Scientist: The target is a VapC family toxin from Sphingomonadales, part of a type II toxin-antitoxin system, and the binder is a nanobody, numbered sequentially along its chain.

Target sequence: MASPESPLLLDTHVLVWAATGDPRLERIDIALLRDPARDLCVNAVVAFELADLQSRGRIALSEPIEFLQQHMDLRLIDFPTACWQIAATLPPIHGDPIDRMLIAHALHAGMTLVTADPIIRRYPVACA

Starting nanobody: EVQLVESGGGLVQTGDSLRLSCAASGSNSGFVVMAWFRQAPGKQRELVARVVGPVITKYADFAKVRFTISRDTAKQTVYLQMSSLRPEDTAVYYCAVETSRPTYWGQGTQVTVSS

Co-folded model of the target and the binder:
């Protein structure tokens, strides 16, 4: 299988919006998410954040990541240990550790980070 | 209590088009996976198409070219646009909401395609 475009790394909110049809998904180019040439990747950091938000009642989506993986053809990928140094040394533009880890992973693996967060776009990371 | 109401079935001729609708209600969190299945006489119920949110669609092989699933998430309504209908498409078509546990089904709507 050839994938000529870089993989897409979804942030937690985009994953939830895409699964539920939240109107905030309009902030994202949905055609990008529908492109069969692009893998939809979710890393361990996003999977953890999803589970944490669900356990705290912070989001209405109750389906577990495995259900989403099956129906959205998500590629669940590990977070490389090597990304710790990248995340730790990012300029202090964004303070959220989750977002810093996502930026670091996208940089490390050459992925496009799919996010509506304008602060993330200030980093030299491919964003959509 | 999830409720699904299908409409749009009927008797049509080979080559015709038909649009099925299914309105879903009864969930506070919205519905993630909505789908159409069909069951022809003497056969097992089979998937026609699925949609996840407004984004991901999947089709059975027989449906990929001739059928289009779509969804209006504001109305919690899923549609199946069927074109170039053939007698072998004759079946009861069922709307479904799929969850990690269980799947909810509508009552079905009959589609009959005469030659």
């Amino acid at each position: 299988m050839a994938s000529p475009e870089s993989p897409l790394l979804l942030d937690t909110h985009v994953l939830v919006w895409a699964a539920t049809g939240d109107p905030r998904l309009e902030r994202i180019d949905i055609a990008l998410l529908r492109d069969p040439a692009r893998d939809l990747c979710v890393n361990a950091v996003v999977a953890f954040e999803l589970a944490d938000l669900q356990s705290r009642g912070r989001i209405a989506l109750s389906e577990p990541i495995e259900f989403l993986q099956q129906h959205m053809d998500l590629r669940l990928i590990d977070f490389p240990t090597a990304c710790w140094q990248i995340a730790a040394t990012l300029p202090p533009i964004h303070g959220d550790p989750i977002d810093r880890m996502l930026i670091a992973h996208a940089l490390h693996a050459g992925m496009t980070l799919v996010t509506a967060d304008p602060i993330i776009r200030r980093y030299p990371v491919a964003c959509a | 209590e999830v409720q699904l109401v299908e409409s749009g079935g009927g008797l049509v001729q080979t080559g015709d088009s038909l649009r099925l609708s299914c309105a879903a209600s009864g969930s506070n969190s919205g519905f993630v996976v909505m789908a159409w299945f069909r069951q022809a006489p003497g056969k097992q119920r089979e998937l026609v198409a699925r949609v996840v949110g407004p984004v991901i669609t999947k089709y059975a092989d027989f449906a990929k070219v001739r059928f289009t699933i779509s969804r209006d998430t504001a109305k919690q309504t899923v549609y199946l646009q069927m074109s170039s209908l053939r007698p072998e498409d004759t079946a009861v078509y069922y709307c479904a909401v799929e969850t990690s546990r269980p799947t909810y089904w509508g009552q079905g709507t009959q589609v009959t395609v005469s030659s």

How does it sit?

Colleague: The structures and outcomes here all come from computation, with no affinity measured. In CDR1, S29 rests against target A60, V32 against A19 and F67, and V33 against F67 and H71. In CDR2, R50, V52 and I56 cover target H71 and M72, G53 makes a backbone hydrogen bond with target A19, and P54 and V55 lie on a largely nonpolar patch near target R34. Binder K58 forms a salt bridge with target D73. In CDR3, S100 hydrogen-bonds to target E63.

Scientist: What does a mutant with S29->W and S100->N do?

Colleague: Computed binding goes down. W29 only grazes target A60. N100 stays against target P64 but loses serine's hydrogen bonds to E63 and its contact with F67, so being polar may not be enough there. The starting design remains the incumbent.

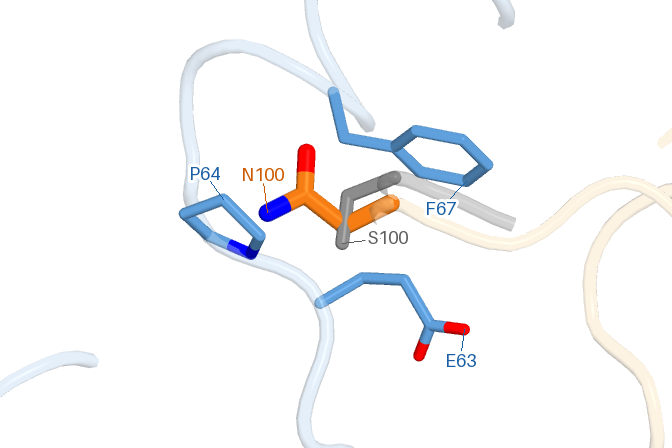
S100->N beside target E63, P64 and F67, with the old side chain gray, the new one orange and target residues blue. The close-ups each come from a single predicted structure, whose polar contacts are dashed; the discussion ignores those that don't recur across predictions.

Scientist: And S29->F with I56->Y?

Colleague: The modelled interface deteriorates. F29 hardly reaches target A60. Y56 leaves target M72 to hydrogen-bond with D73, while binder K58 loses its D73 salt bridge and its bonds to the target's Q70 and H71 backbone. Tyrosine may be displacing a better partner.

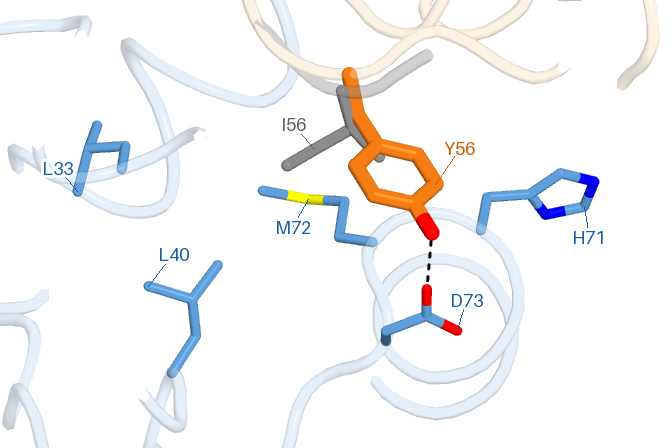
I56->Y with target L33, L40, H71, M72 and D73.

Scientist: How about R50->Q and G53->T?

Colleague: That is expected to be a much weaker binder. Q50 largely withdraws from target H71. T53 touches target A18, A19 and G21, but swaps the backbone bond with A19 for a bond to A18. A branched side chain may unseat the loop where glycine fits closely.

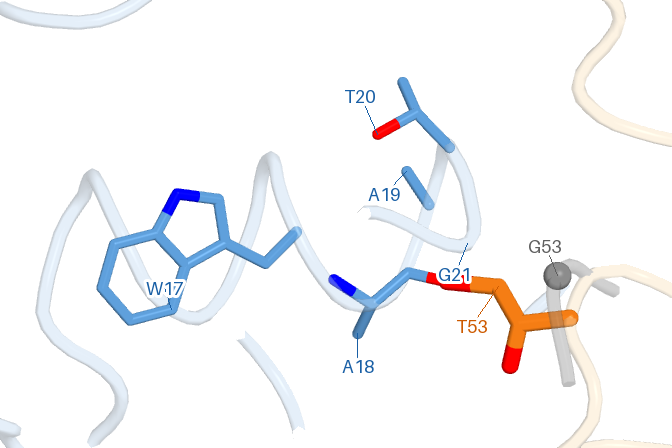
G53->T with target W17, A18, A19, T20 and G21.

Scientist: What about S29->T with G53->D?

Colleague: Computed binding falls sharply. The complex cannot be placed reliably, so what replaces the contacts with target A60 and A19 is unknown. A carboxylate beside backbone carbonyls could be costly, but that is conjecture.

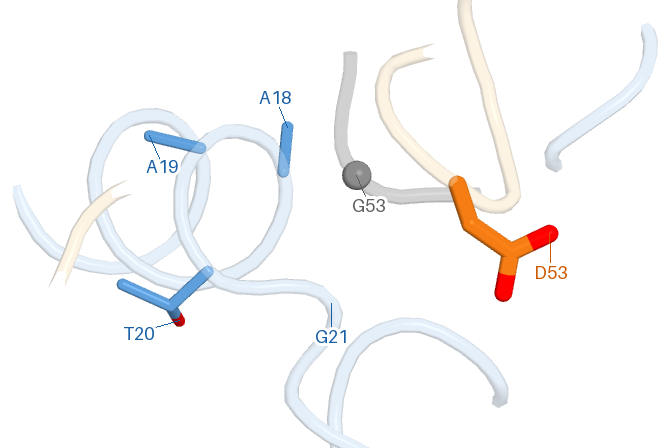
G53->D with target A18, A19, T20 and G21.

Scientist: Suppose the substitutions are V33->F and K58->S?

Colleague: They are expected to reduce affinity. F33 adds target A19 and M72 to valine's contacts, but binder V32 loses A19 and V52 loses H71. S58 is short and uncharged, and gives up the salt bridge with target D73 and the nearby hydrogen bonds. Either substitution could be responsible.

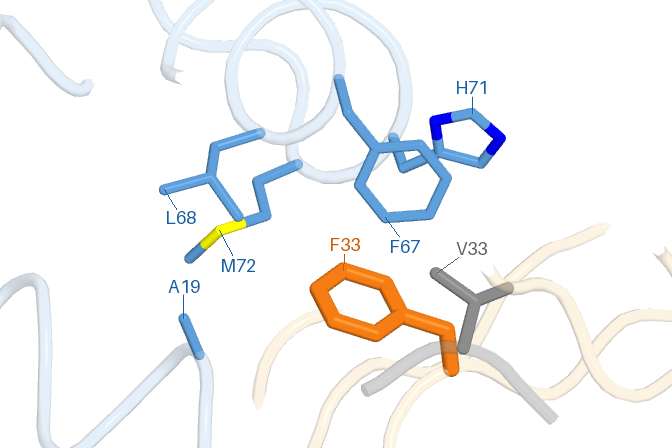
V33->F with target A19, F67, L68, H71 and M72.

Scientist: What happens with G30->S and P54->D?

Colleague: The modelled interface improves, and this mutant becomes the incumbent. S30 brushes target T20, A60 and L61, where glycine had no lasting contact. D54 keeps the backbone bond to target R34 but sheds proline's packing against G21 and L25. Serine may steady CDR1, or aspartate may suit the positive charge of R34, though no salt bridge appears.

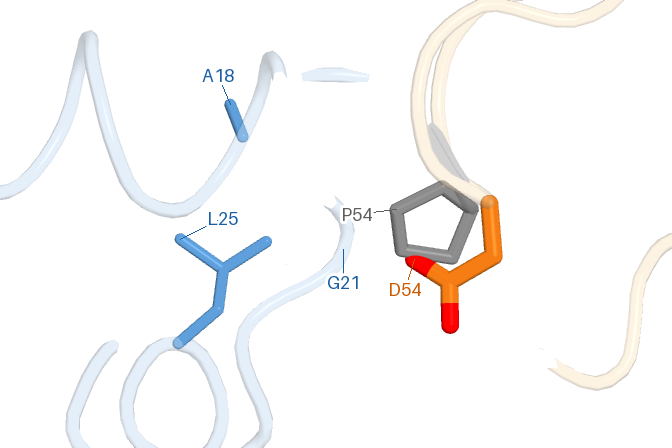
P54->D with target A18, G21 and L25.

Scientist: On that background, what do V33->I and T99->R do?

Colleague: Computed binding drops. I33 keeps target F67 and H71, and salt bridges form from binder R99 to target E63 and from binder D54 to target R34. However, G53 loses its bond to target A19, V32 loses F67 and V52 loses H71. The new charge pairs apparently cannot repay a looser central fit.

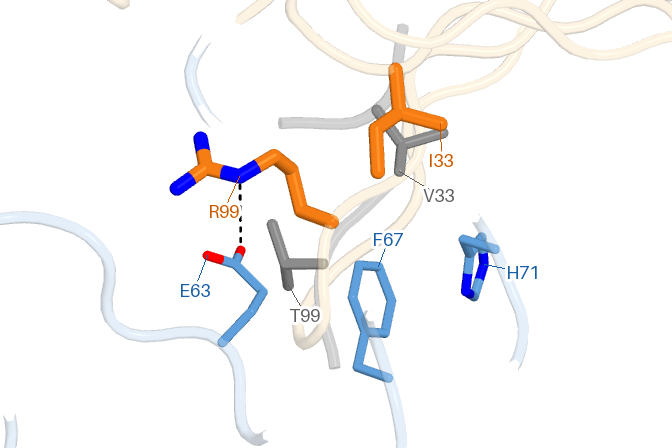
V33->I and T99->R with target E63, F67 and H71.

Scientist: And N28->T with P102->G?

Colleague: The pair is expected to enhance affinity, and it is carried forward in the new incumbent. Neither position touches the target consistently, before or after, and binder V55 merely trades target L33 for R34. The contacts don't explain the gain, though loop shape or flexibility might.

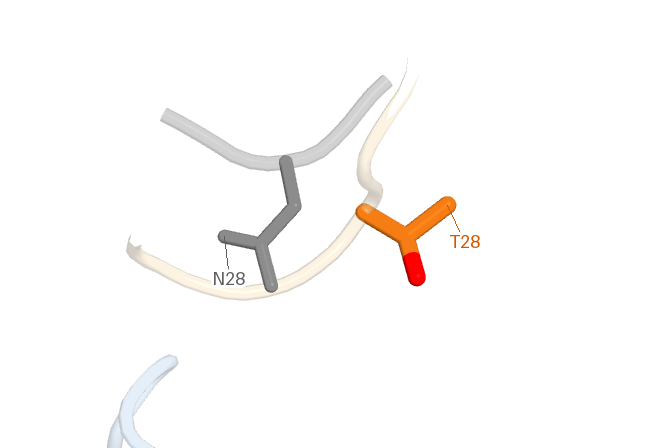
N28->T, with no target residue close enough to be drawn.

Scientist: How does V55->D with S100->K fare?

Colleague: The modelled interface deteriorates badly. D55 gains a salt bridge with target R34 but loses L25, putting charge on a greasy patch. K100 forms no salt bridge with target E63 and forfeits serine's hydrogen bonds to it, keeping only P64.

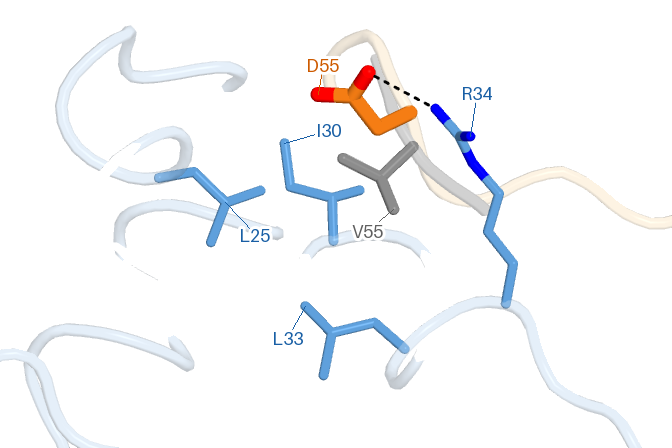
V55->D with target L25, I30, L33 and R34.

Scientist: What about V52->F and D54->W?

Colleague: This is expected to be a far weaker binder. F52 adds target L68, and W54 spreads over target G21, E26 and I30. Between them, G53 loses its bond to target A19, and binder K58 also lets go of the H71 backbone. The bulk probably pushes CDR2 out of position.

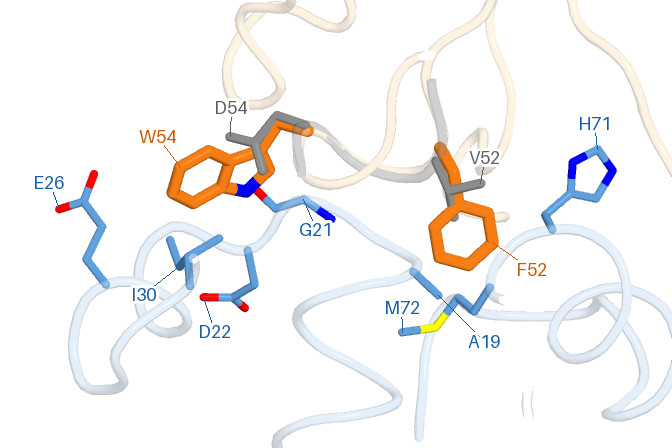
V52->F and D54->W with target A19, G21, D22, E26, I30, H71 and M72.

Scientist: And S29->K with V33->M?

Colleague: Computed binding goes down steeply. The incumbent's S29 hydrogen-bonds to target S62, whereas K29 finds no stable partner. M33 keeps target H71 but loses F67, perhaps because a flexible chain fills that space less well than compact valine.

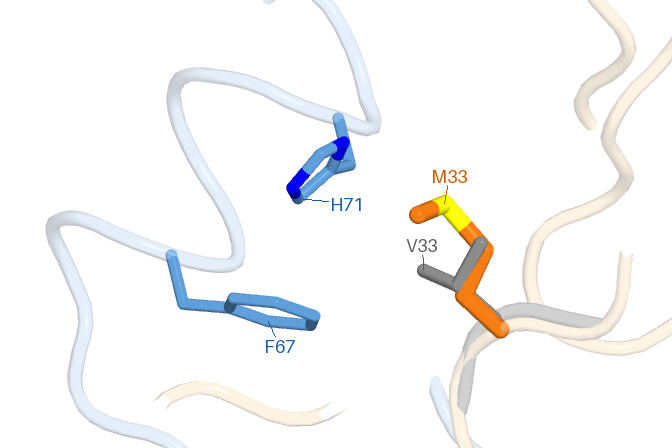
V33->M with target F67 and H71.

Scientist: What comes of V33->Y and R101->H?

Colleague: They are expected to reduce affinity greatly. Y33 keeps valine's partners and bonds to the target's A19 backbone, but the binder shifts and V32 loses target A19, E63 and F67. The ring may be crowding its neighbor. H101 loses arginine's faint contact with target S62 and E63.

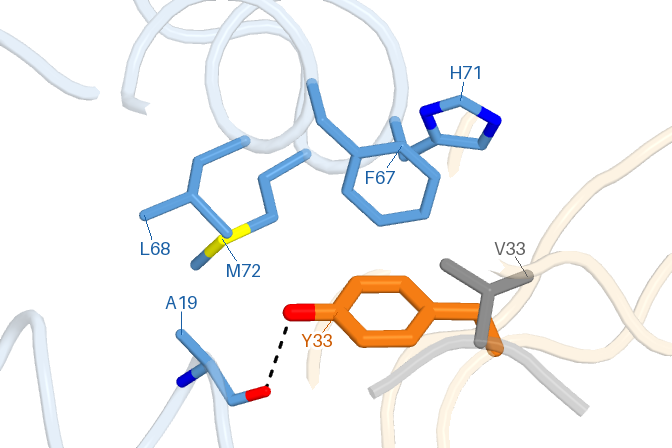
V33->Y with target A19, F67, L68, H71 and M72.

Scientist: How about G53->N and T99->F?

Colleague: The modelled interface deteriorates severely. N53 bonds to the target's A19 backbone and touches T20 and G21, but glycine's backbone-to-backbone pairing is gone. F99 only skims target F67, as threonine did. Again binder V32 loses target A19, E63 and F67.

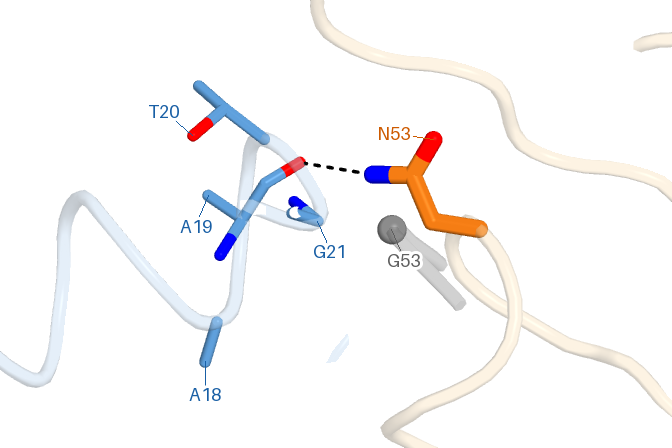
G53->N with target A18, A19, T20 and G21.

Scientist: What if G53->N comes with V33->T?

Colleague: Computed binding goes down a long way. N53 bonds to the backbone of target A18 and A19, while the more polar T33 loses F67 and scarcely meets H71. Binder F31 takes over target A19 and E63 as V32 loses its hold. V32 is displaced in both N53 mutants, which suggests asparagine contributes.

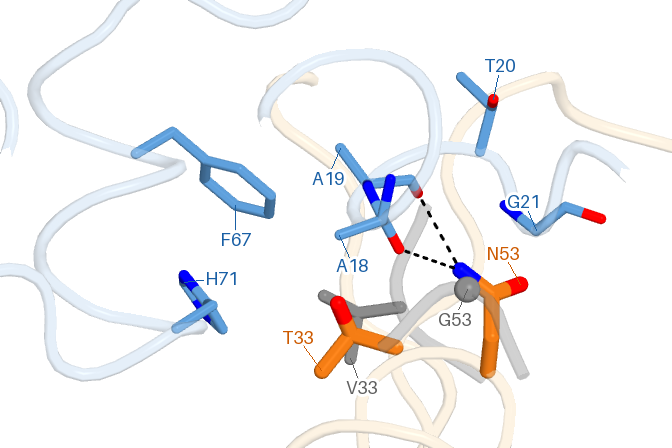
G53->N and V33->T with target A18, A19, T20, G21, F67 and H71.

Scientist: And F31->R with S100->G?

Colleague: That mutant is expected to be a much weaker binder. R31 loses phenylalanine's light touch on target A19 and T20. G100 has no hydroxyl to offer target E63, and serine's hydrogen bonds and snug contact with P64 and F67 disappear.

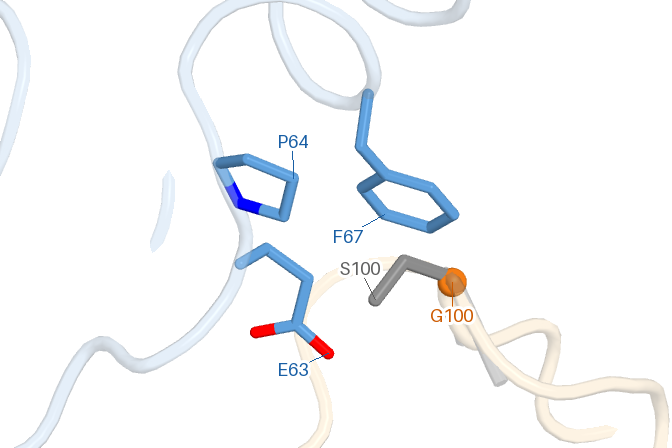
S100->G with target E63, P64 and F67.

Scientist: Which design comes out best overall?

Colleague: The incumbent carrying N28->T, G30->S, P54->D and P102->G. It is expected to be a much stronger binder than the starting design, and its interface is predicted with confidence. S30 now lies against target T20 and makes a backbone hydrogen bond with A60.

Final nanobody: EVQLVESGGGLVQTGDSLRLSCAASGSTSSFVVMAWFRQAPGKQRELVARVVGDVITKYADFAKVRFTISRDTAKQTVYLQMSSLRPEDTAVYYCAVETSRGTYWGQGTQVTVSS

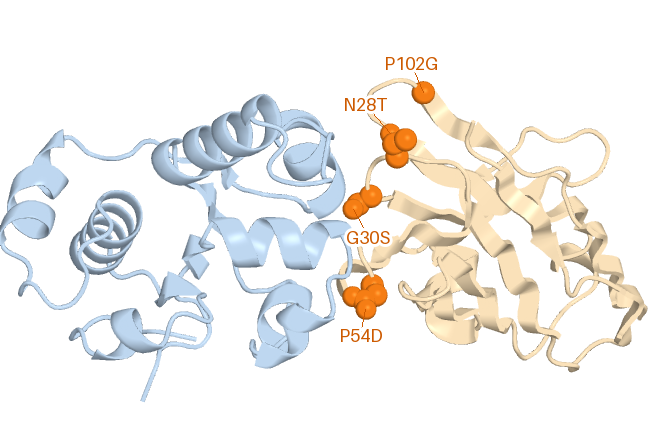
The whole final complex, with the target pale blue, the binder pale orange and side chains that differ from the start as orange spheres.

Scientist: So what does this target want from a binder?

Colleague: Substitutions come in pairs, so individual preferences are inferences. The predictions favor compact valines at binder positions 32, 33 and 52 against target A19, F67, H71 and M72, with glycine at 53 pairing with the A19 backbone. They favor nonpolar V55 on target L25 and I30, I56 on M72, and a lysine at 58 that reaches D73. Small serines suit binder positions 29, 30 and 100, the last bonding to target E63.

They disfavor any side chain tried at 53, every replacement tried at 33 and 100, added bulk at 29 and 52, and charge at 55. Above all, avoid adding a contact or salt bridge at the cost of the close fit around binder V32 and G53.